Target, a PD-(D/E)XK nuclease superfamily protein from Alphaproteobacteria: MTLDQGKAKNAISSFFKTHKACMKATLAKSTGGKIYELYCLARTLEWLRSTYGVSIRLANGNVVHFKASPGNIDRFRSYFVVAKHGRFFELHTDIQVQTLGASMIGGWIGKSGYHEIDLVLINPRVQNGDMPRHSDVVLGVECKSNAKFEKGIVKQVLGIRRELSLLSQTTTSELDRAFGPPIHLGGCSLEVNADPASLYWLSYIDQSGDNYADSPGFFSIEFKHWQP

Starting design, an 84-residue minibinder: MIAYIFLEDKSIGKYVAYLVVFSDEDDGETYTLYYYDVDEEELVYVGSLSSFEDIKKMALDFAKKYFPDYNIDEDSIDVFFEDD

Co-folded model of the target and the binder:
Amino acid sequence: MTLDQGKAKNAISSFFKTHKACMKATLAKSTGGKIYELYCLARTLEWLRSTYGVSIRLANGNVVHFKASPGNIDRFRSYFVVAKHGRFFELHTDIQVQTLGASMIGGWIGKSGYHEIDLVLINPRVQNGDMPRHSDVVLGVECKSNAKFEKGIVKQVLGIRRELSLLSQTTTSELDRAFGPPIHLGGCSLEVNADPASLYWLSYIDQSGDNYADSPGFFSIEFKHWQP
Amino acid sequence: MIAYIFLEDKSIGKYVAYLVVFSDEDDGETYTLYYYDVDEEELVYVGSLSSFEDIKKMALDFAKKYFPDYNIDEDSIDVFFEDD
Repeated sequence: MTLDQGKAKNAISSFFKTHKACMKATLAKSTGGKIYELYCLARTLEWLRSTYGVSIRLANGNVVHFKASPGNIDRFRSYFVVAKHGRFFELHTDIQVQTLGASMIGGWIGKSGYHEIDLVLINPRVQNGDMPRHSDVVLGVECKSNAKFEKGIVKQVLGIRRELSLLSQTTTSELDRAFGPPIHLGGCSLEVNADPASLYWLSYIDQSGDNYADSPGFFSIEFKHWQP
Repeated sequence: MIAYIFLEDKSIGKYVAYLVVFSDEDDGETYTLYYYDVDEEELVYVGSLSSFEDIKKMALDFAKKYFPDYNIDEDSIDVFFEDD
């Protein structure tokens, strides 16, 4: 099942228009994978707004330009601020994140000590030019535009989940702690069995990915079949 | 009303301080400024004034006092308001 790029581009453009930004040039030069990532970016922000009632602001959106390659936080690029109740986080794309394991051993961050995550919602304590630590990430999203969902994707996200958090007793998510419980759940919290209590999602085009969701879901990996 | 004041040293592209403004419509045009300590995840009271423009000035003065090694001026101010 391939990405309907036309519908994805329309959804992305419509979303960015509400933030007074034009995506025409960016989308014209983007690969299918980047188009899907930007679609997931829009879907993620809309989910945050509908779930928590957050305010969303595009920073550096007068000329939209996201990172060209994975790396550290770069506030000279475009990113989103997500805020409620005097608390706020930043949504960035293509960010390298220091693993829990590297944090535990300390010192030099080698090639095994970080992973790229397609979308990250981070604590603003991360300085410009720095690599976020696993504990700075409150939401991570992997965006898989593969036409066919393969089990190897499951191995990747299981690995990344464990490198963001220890398995723990179920607890209130970091987003719930900052913004209060989801506004449509009657006061019930969004909970995870992870410490830190970050959310971690896998977004995919191929609906057959739904068949893999139950076992990873036990470890607080949420599967999002997102298709325009 | 809640507003966020980000203070950037544009010469190095770095946010130096984050502040939050609360106002209570029942209490008139009283604006209360807090410094957001991102490491402790705590709001620290700075002051209350009746003018949002004076609150922005207070935010600048606070940052110049506590972060004197950075270049902070009126061009450093980036404000956004929570949606209704």

The site on the target comprised strand residues, including Ser55 to Ala59, Tyr79, Val81, Ala83 and Phe88, and neighbouring loops bearing Asn60, Arg75, Phe76, His85, Gly86 and Asn123 to Gln127. At the start, binder Tyr4, Phe6, Tyr18 and Tyr36 gathered around target Phe88, while binder Glu41 formed salt bridges with target Arg87 and Arg125. All structures and binding effects described here were inferred by computation, not observed in experiments. Each trial modified the best design so far, the incumbent, and was compared with it.

Trial 1 combined Y36Q and D83S and was predicted to weaken binding greatly. Binder Tyr36 had lain against target Arg87 and Phe88, hydrogen bonding to the arginine, and binder Asp83 had made a backbone hydrogen bond to target Ser55. The variant could not be placed reliably. Losing the aromatic ring was a plausible cause, but the two substitutions were not separated.

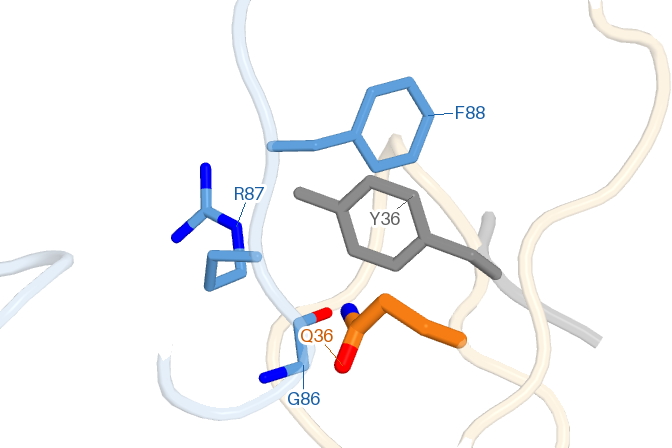
Y36Q beside target Gly86, Arg87 and Phe88, with the old side chain gray, the new one orange and target residues blue. Dashes in these pictures mark polar contacts in a single prediction; the text counts only contacts that most of the models share.

In trial 2, S11D with K14G was predicted to strengthen binding. Binder position 11 made no lasting contact in either form. Binder Lys14 had only grazed target Gln127 and Asn128, whereas Gly14 formed a backbone hydrogen bond to target Asn60. The binder shifted, bringing its Phe6 against target Arg57 and its Tyr15 against target Ala59, while its Ile2 left target His85. Glycine's backbone freedom may have let the loop settle differently, although Asp11 could also have contributed. Both substitutions entered the incumbent.

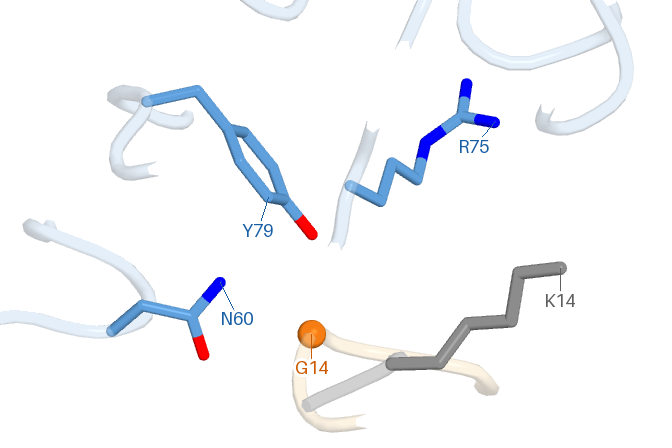
K14G near target Asn60, Arg75 and Tyr79, with the old binder superimposed on the new pose.

The F6N and E82R pair of trial 3 was predicted to be very harmful, and its binding mode was uncertain. Binder Phe6 had covered target Arg57, Val81 and Phe88, a largely nonpolar surface that a small amide would suit poorly. Binder Glu82 had rested on target Lys84 and hydrogen bonded to the His85 backbone, so arginine there might have met repulsion from the lysine. Either change could have been responsible.

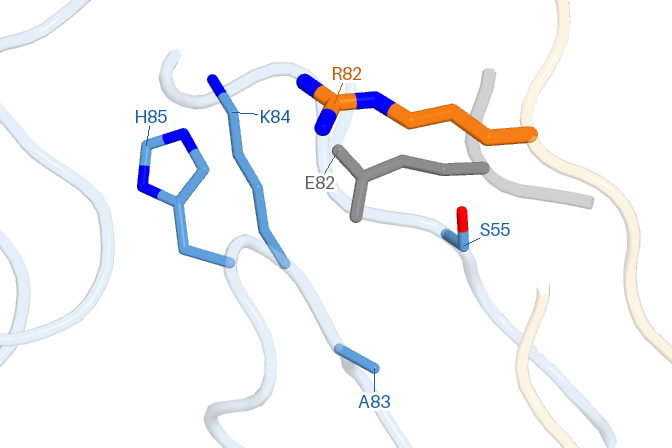
E82R near target Ser55, Ala83, Lys84 and His85, with the variant superimposed on the earlier design's pose.

Trial 4 made F80M alone, which was predicted to be helpful. Methionine touched target Ser55 and Arg57, just as phenylalanine had. Elsewhere, binder Tyr36 and Leu43 reached target Gly86, while binder Glu82 lost its contacts and binder Tyr4 its hydrogen bond to Gly86. These exchanges did not clearly explain the gain, though a flexible, unbranched chain may have fitted the target strand more easily. Met80 was carried forward.

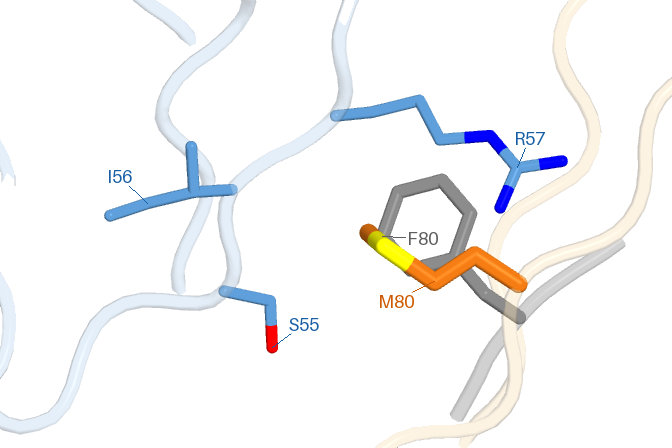
F80M beside target Ser55, Ile56 and Arg57.

Y15D and M80L, in trial 5, were together predicted to weaken binding. Binder Tyr15 had spread across target Arg57, Ala59 and Val81. Aspartate kept the backbone hydrogen bond to target Tyr79 but replaced that packing with a salt bridge to Arg57, which binder Glu8 also engaged. Binder Leu80 touched only target Ser55. The new charge pairs apparently did not repay the packing lost at the two positions, and the incumbent stood.

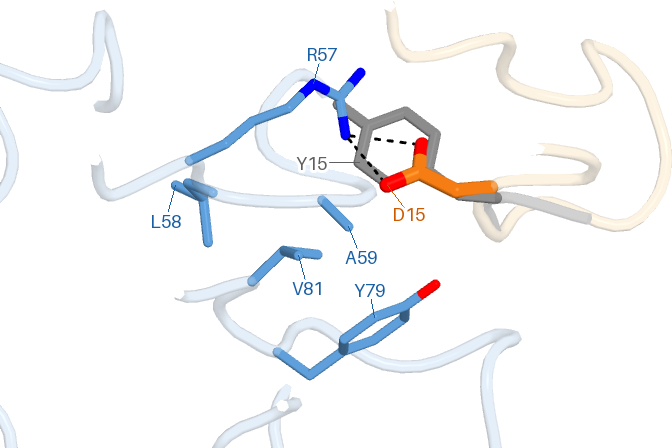
Y15D among target Arg57, Leu58, Ala59, Tyr79 and Val81.

Trial 6 removed a single hydroxyl with Y18F, and this was predicted to be harmful. Binder Tyr18 had nestled against target Val81, Phe88 and Pro124 while hydrogen bonding to Glu90; phenylalanine held no persistent contact. The pose moved, separating binder Gly14 from target Asn60 and binder Tyr15 from target Arg57 and Ala59. The bond to Glu90 therefore seemed to anchor the ring and help position the whole binder.

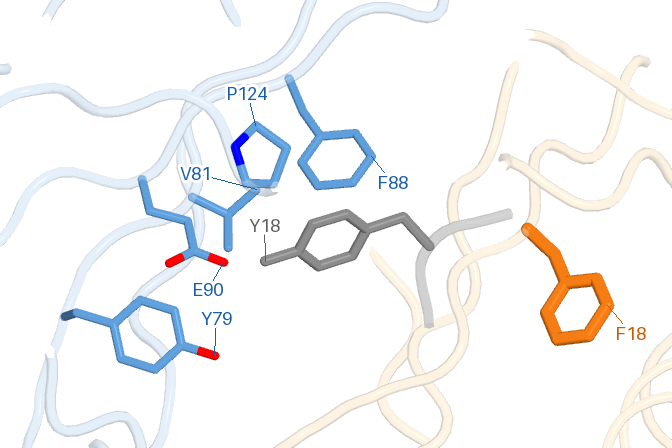
Y18F near target Tyr79, Val81, Phe88, Glu90 and Pro124.

For V20R, in trial 7, the prediction was much weaker binding. Binder Val20 had sat against target Phe88, whereas arginine reached target Gly86 and hydrogen bonded to its backbone. Despite further new hydrogen bonds, binder Tyr4 came off target Phe88, and binder Phe6 and Tyr15 came off target Arg57. A long, charged side chain probably disturbed the close nonpolar fit that valine allowed.

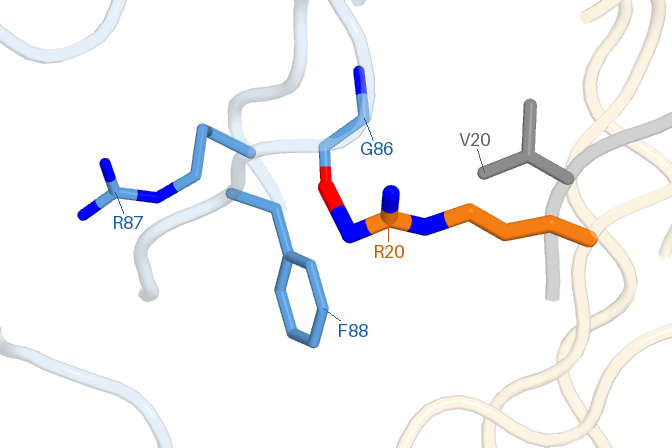
V20R beside target Gly86, Arg87 and Phe88.

Trial 8 paired Y15H with V38L and was predicted to weaken binding sharply. Binder His15 retained target Ala59 and the backbone bond to Tyr79, but the smaller, more polar ring no longer covered Arg57 or Val81. Binder Val38 had touched target Pro124 and Arg125, and leucine kept only the proline. Both positions lost packing, so both may have contributed.

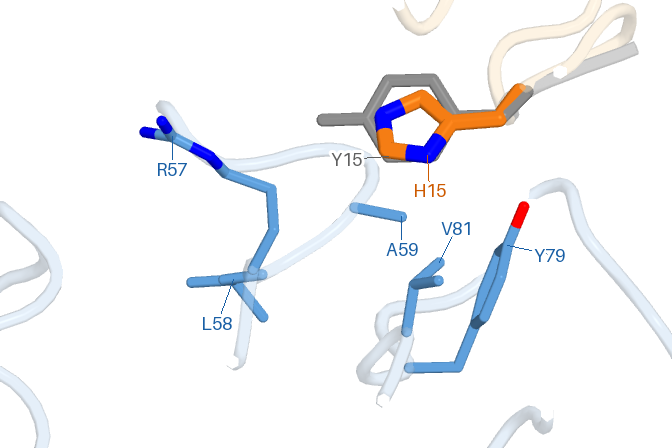
Y15H among target Arg57, Leu58, Ala59, Tyr79 and Val81.

In trial 9, Y36L with D39N was predicted to be highly harmful. Binder Tyr36 had spanned target Gly86, Arg87 and Phe88, of which leucine reached only Phe88. Binder position 39 stayed marginal, brushing target Arg125 as aspartate and also Gln127 as asparagine. As in trial 7, binder Tyr4 left target Phe88, and binder Phe6 and Tyr15 left target Arg57. The broad ring at position 36 may have supported this wider arrangement, though its role was not isolated.

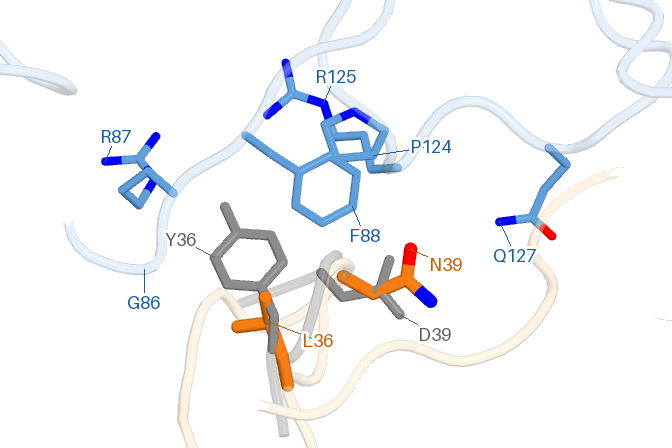
Y36L and D39N with target Gly86, Arg87, Phe88, Pro124, Arg125 and Gln127.

Trial 10 introduced Y18H and Y36E, with a large predicted weakening of binding and no dependable pose. Both binder tyrosines had bordered target Phe88. Histidine was probably too short to reproduce the bond from binder Tyr18 to target Glu90, and glutamate would have put a charge beside the phenyl ring. Their separate costs remained unknown.

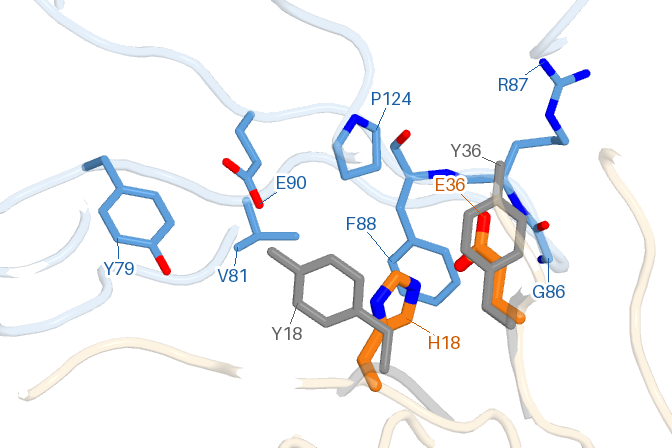
Y18H and Y36E near target Tyr79, Val81, Gly86, Arg87, Phe88, Glu90 and Pro124, with the variant superimposed on the earlier design's pose.

F6Q and Y18M, tried together in trial 11, were predicted to be severely harmful, and the model of the complex was again unreliable. The pair removed both binder rings that had lain on target Val81 and Phe88. Glutamine was presumably too polar for that patch, while methionine, though nonpolar, had no hydroxyl to offer target Glu90.

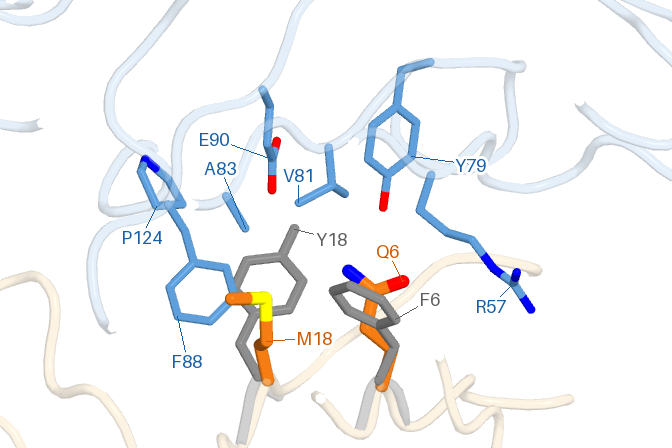
Y18M and F6Q near target Arg57, Tyr79, Val81, Ala83, Phe88, Glu90 and Pro124, with the variant superimposed on the earlier design's pose.

Trial 12 joined Y4W to Y18F and was predicted to weaken binding substantially. Binder Tyr4 had touched target Ala83 and Phe88 and hydrogen bonded to the His85 backbone. Tryptophan extended the packing to target Gly86 and Arg87 but lost that bond. Binder Phe18 again disengaged, and the pose shifted. The loss was larger than for Y18F alone, suggesting that the bulkier ring at position 4 added a cost of its own.

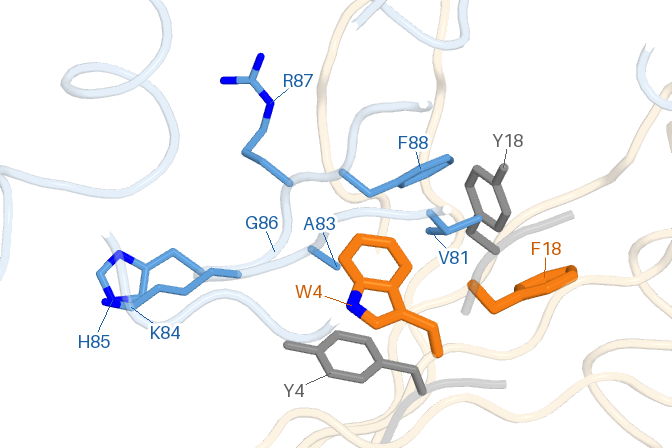
Y4W and Y18F with target Val81, Ala83, Lys84, His85, Gly86, Arg87 and Phe88.

In trial 13, the combination of E8R and Y15H was predicted to be harmful. Binder position 8 only skimmed target Asn60 with either side chain. Binder His15 once more gave up target Arg57 and Val81, making it the likelier cause, although reversing the charge at position 8 might also have mattered. The milder loss than in trial 8 hinted that V38L had added to the damage there.

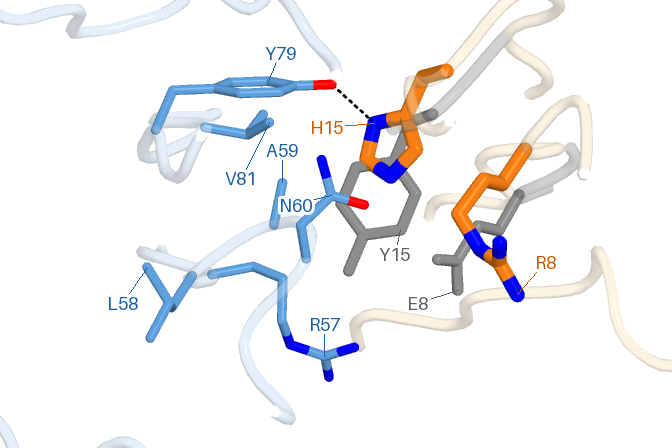
Y15H and E8R with target Arg57, Leu58, Ala59, Asn60, Tyr79 and Val81.

Trial 14 brought in I12K and D39Y, which were jointly predicted to strengthen binding. Both binder loop positions had previously made only glancing contact. Binder Lys12 now lay against target Phe76, presumably through its long aliphatic stem. Binder Tyr39 rested on target Arg125 and Gln127 and hydrogen bonded to the glutamine. The pair appeared to widen the interface while sparing the central aromatic contacts, though neither could be credited alone. Both joined the incumbent.

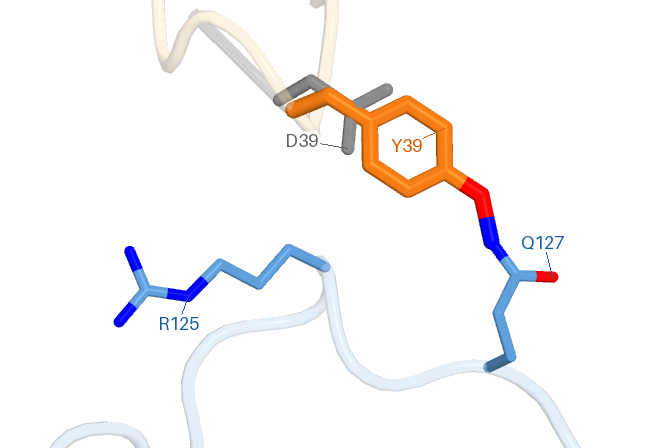
D39Y beside target Arg125 and Gln127.

With L19Y and T30V, trial 15 was predicted to weaken binding markedly. Binder Leu19 had scarcely reached target Phe88, whereas tyrosine met target His85 and Gly86. Binder position 30 had no stable contact before or after. Meanwhile, binder Lys12, Gly14 and Tyr15 lost target Phe76, Asn60 and Arg57, respectively. The substitutions may have acted indirectly, by altering the binder's own sheet.

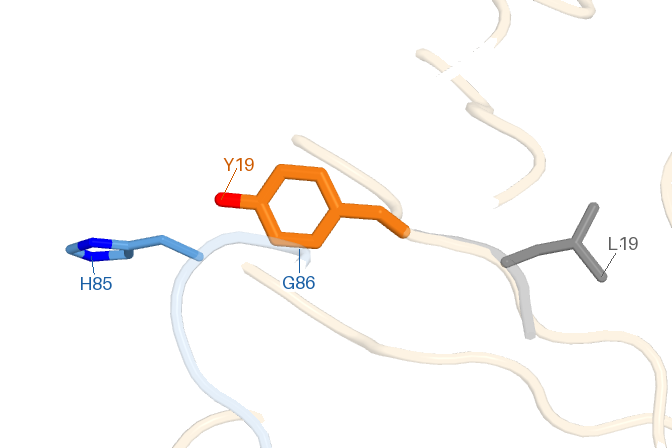
L19Y near target His85 and Gly86, with the old binder superimposed on the new pose.

Trial 16 coupled Y4L with L19Y and was predicted to be harmful. Binder Leu4 kept target Phe88 but lost tyrosine's contact with Ala83 and its hydrogen bonds to the His85 and Gly86 backbone. Binder Tyr19 hardly touched the target this time, so its contacts in trial 15 were not a consistent feature. The loss was compatible with a preference for tyrosine at position 4, but L19Y may have shared the cost.

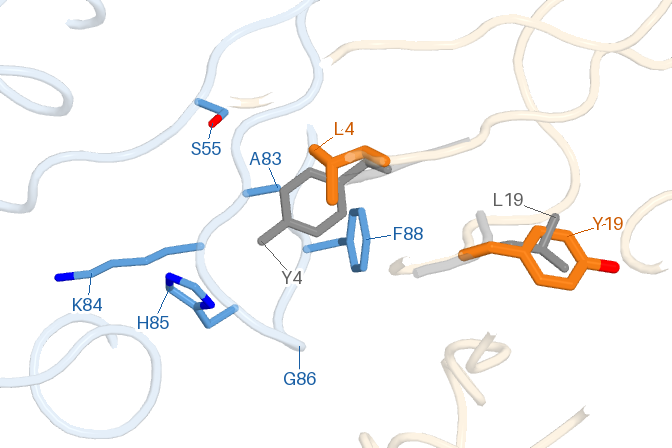
Y4L and L19Y with target Ser55, Ala83, Lys84, His85, Gly86 and Phe88.

Y15W and M80V, in trial 17, were predicted to weaken binding greatly. Despite its size, binder Trp15 kept only the backbone bond to target Tyr79, losing Arg57, Ala59 and Val81. Binder Met80 had run along target Ser55, Ile56 and Arg57, a stretch that valine only brushed. Backbone hydrogen bonds from binder Val79 to target Arg57 and from binder Asp83 to target Ser55 also disappeared. A poorly fitting ring and a short, branched side chain probably loosened the hold on this strand.

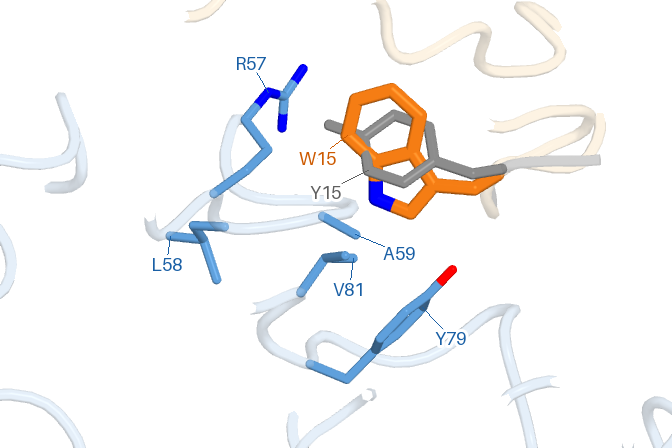
Y15W among target Arg57, Leu58, Ala59, Tyr79 and Val81.

The best design was the incumbent from trial 14, carrying S11D, I12K, K14G, D39Y and F80M. It was predicted to bind far more strongly than the start, and its interface was modelled with confidence.

Final design: MIAYIFLEDKDKGGYVAYLVVFSDEDDGETYTLYYYDVYEEELVYVGSLSSFEDIKKMALDFAKKYFPDYNIDEDSIDVMFEDD

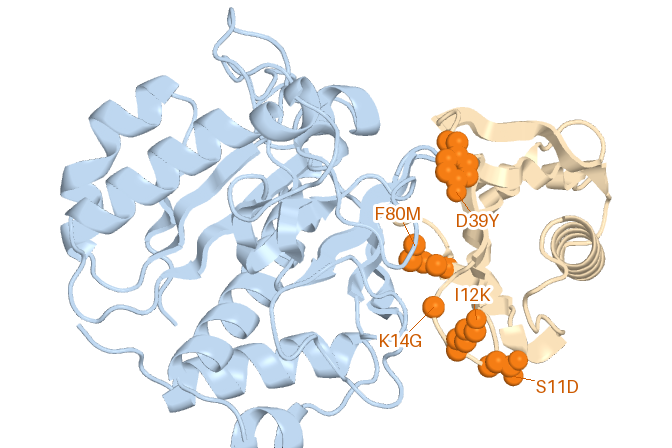
The final complex, with the target pale blue, the binder pale orange and side chains that differ from the start as orange spheres.

Overall, the predictions favored an aromatic cover over target Val81 and Phe88, supplied by binder Tyr4, Phe6, Tyr18 and Tyr36, with a compact nonpolar Val20 alongside. Binder Tyr18 appeared to need its hydroxyl for target Glu90, and Tyr4 similarly bonded to the target's His85 and Gly86 backbone. Along the target strand from Ser55 to Ala59, they favored tyrosine at binder position 15 and flexible methionine at 80. At the rim, the favored set was binder Gly14 by target Asn60, Lys12 on target Phe76, and Val38 and Tyr39 against the target's Pro124 to Gln127 loop, where binder Glu41 paired with Arg125.

The predictions disfavored arginine at binder position 20 and phenylalanine at 18. On evidence from paired substitutions only, they also disfavored polar replacements for the central rings, tryptophan at 4 or 15, leucine at 4 or 36, tyrosine at 19, and branched side chains at 80. New salt bridges or hydrogen bonds did not appear to compensate when packing on target Arg57, Val81 or Phe88 was lost.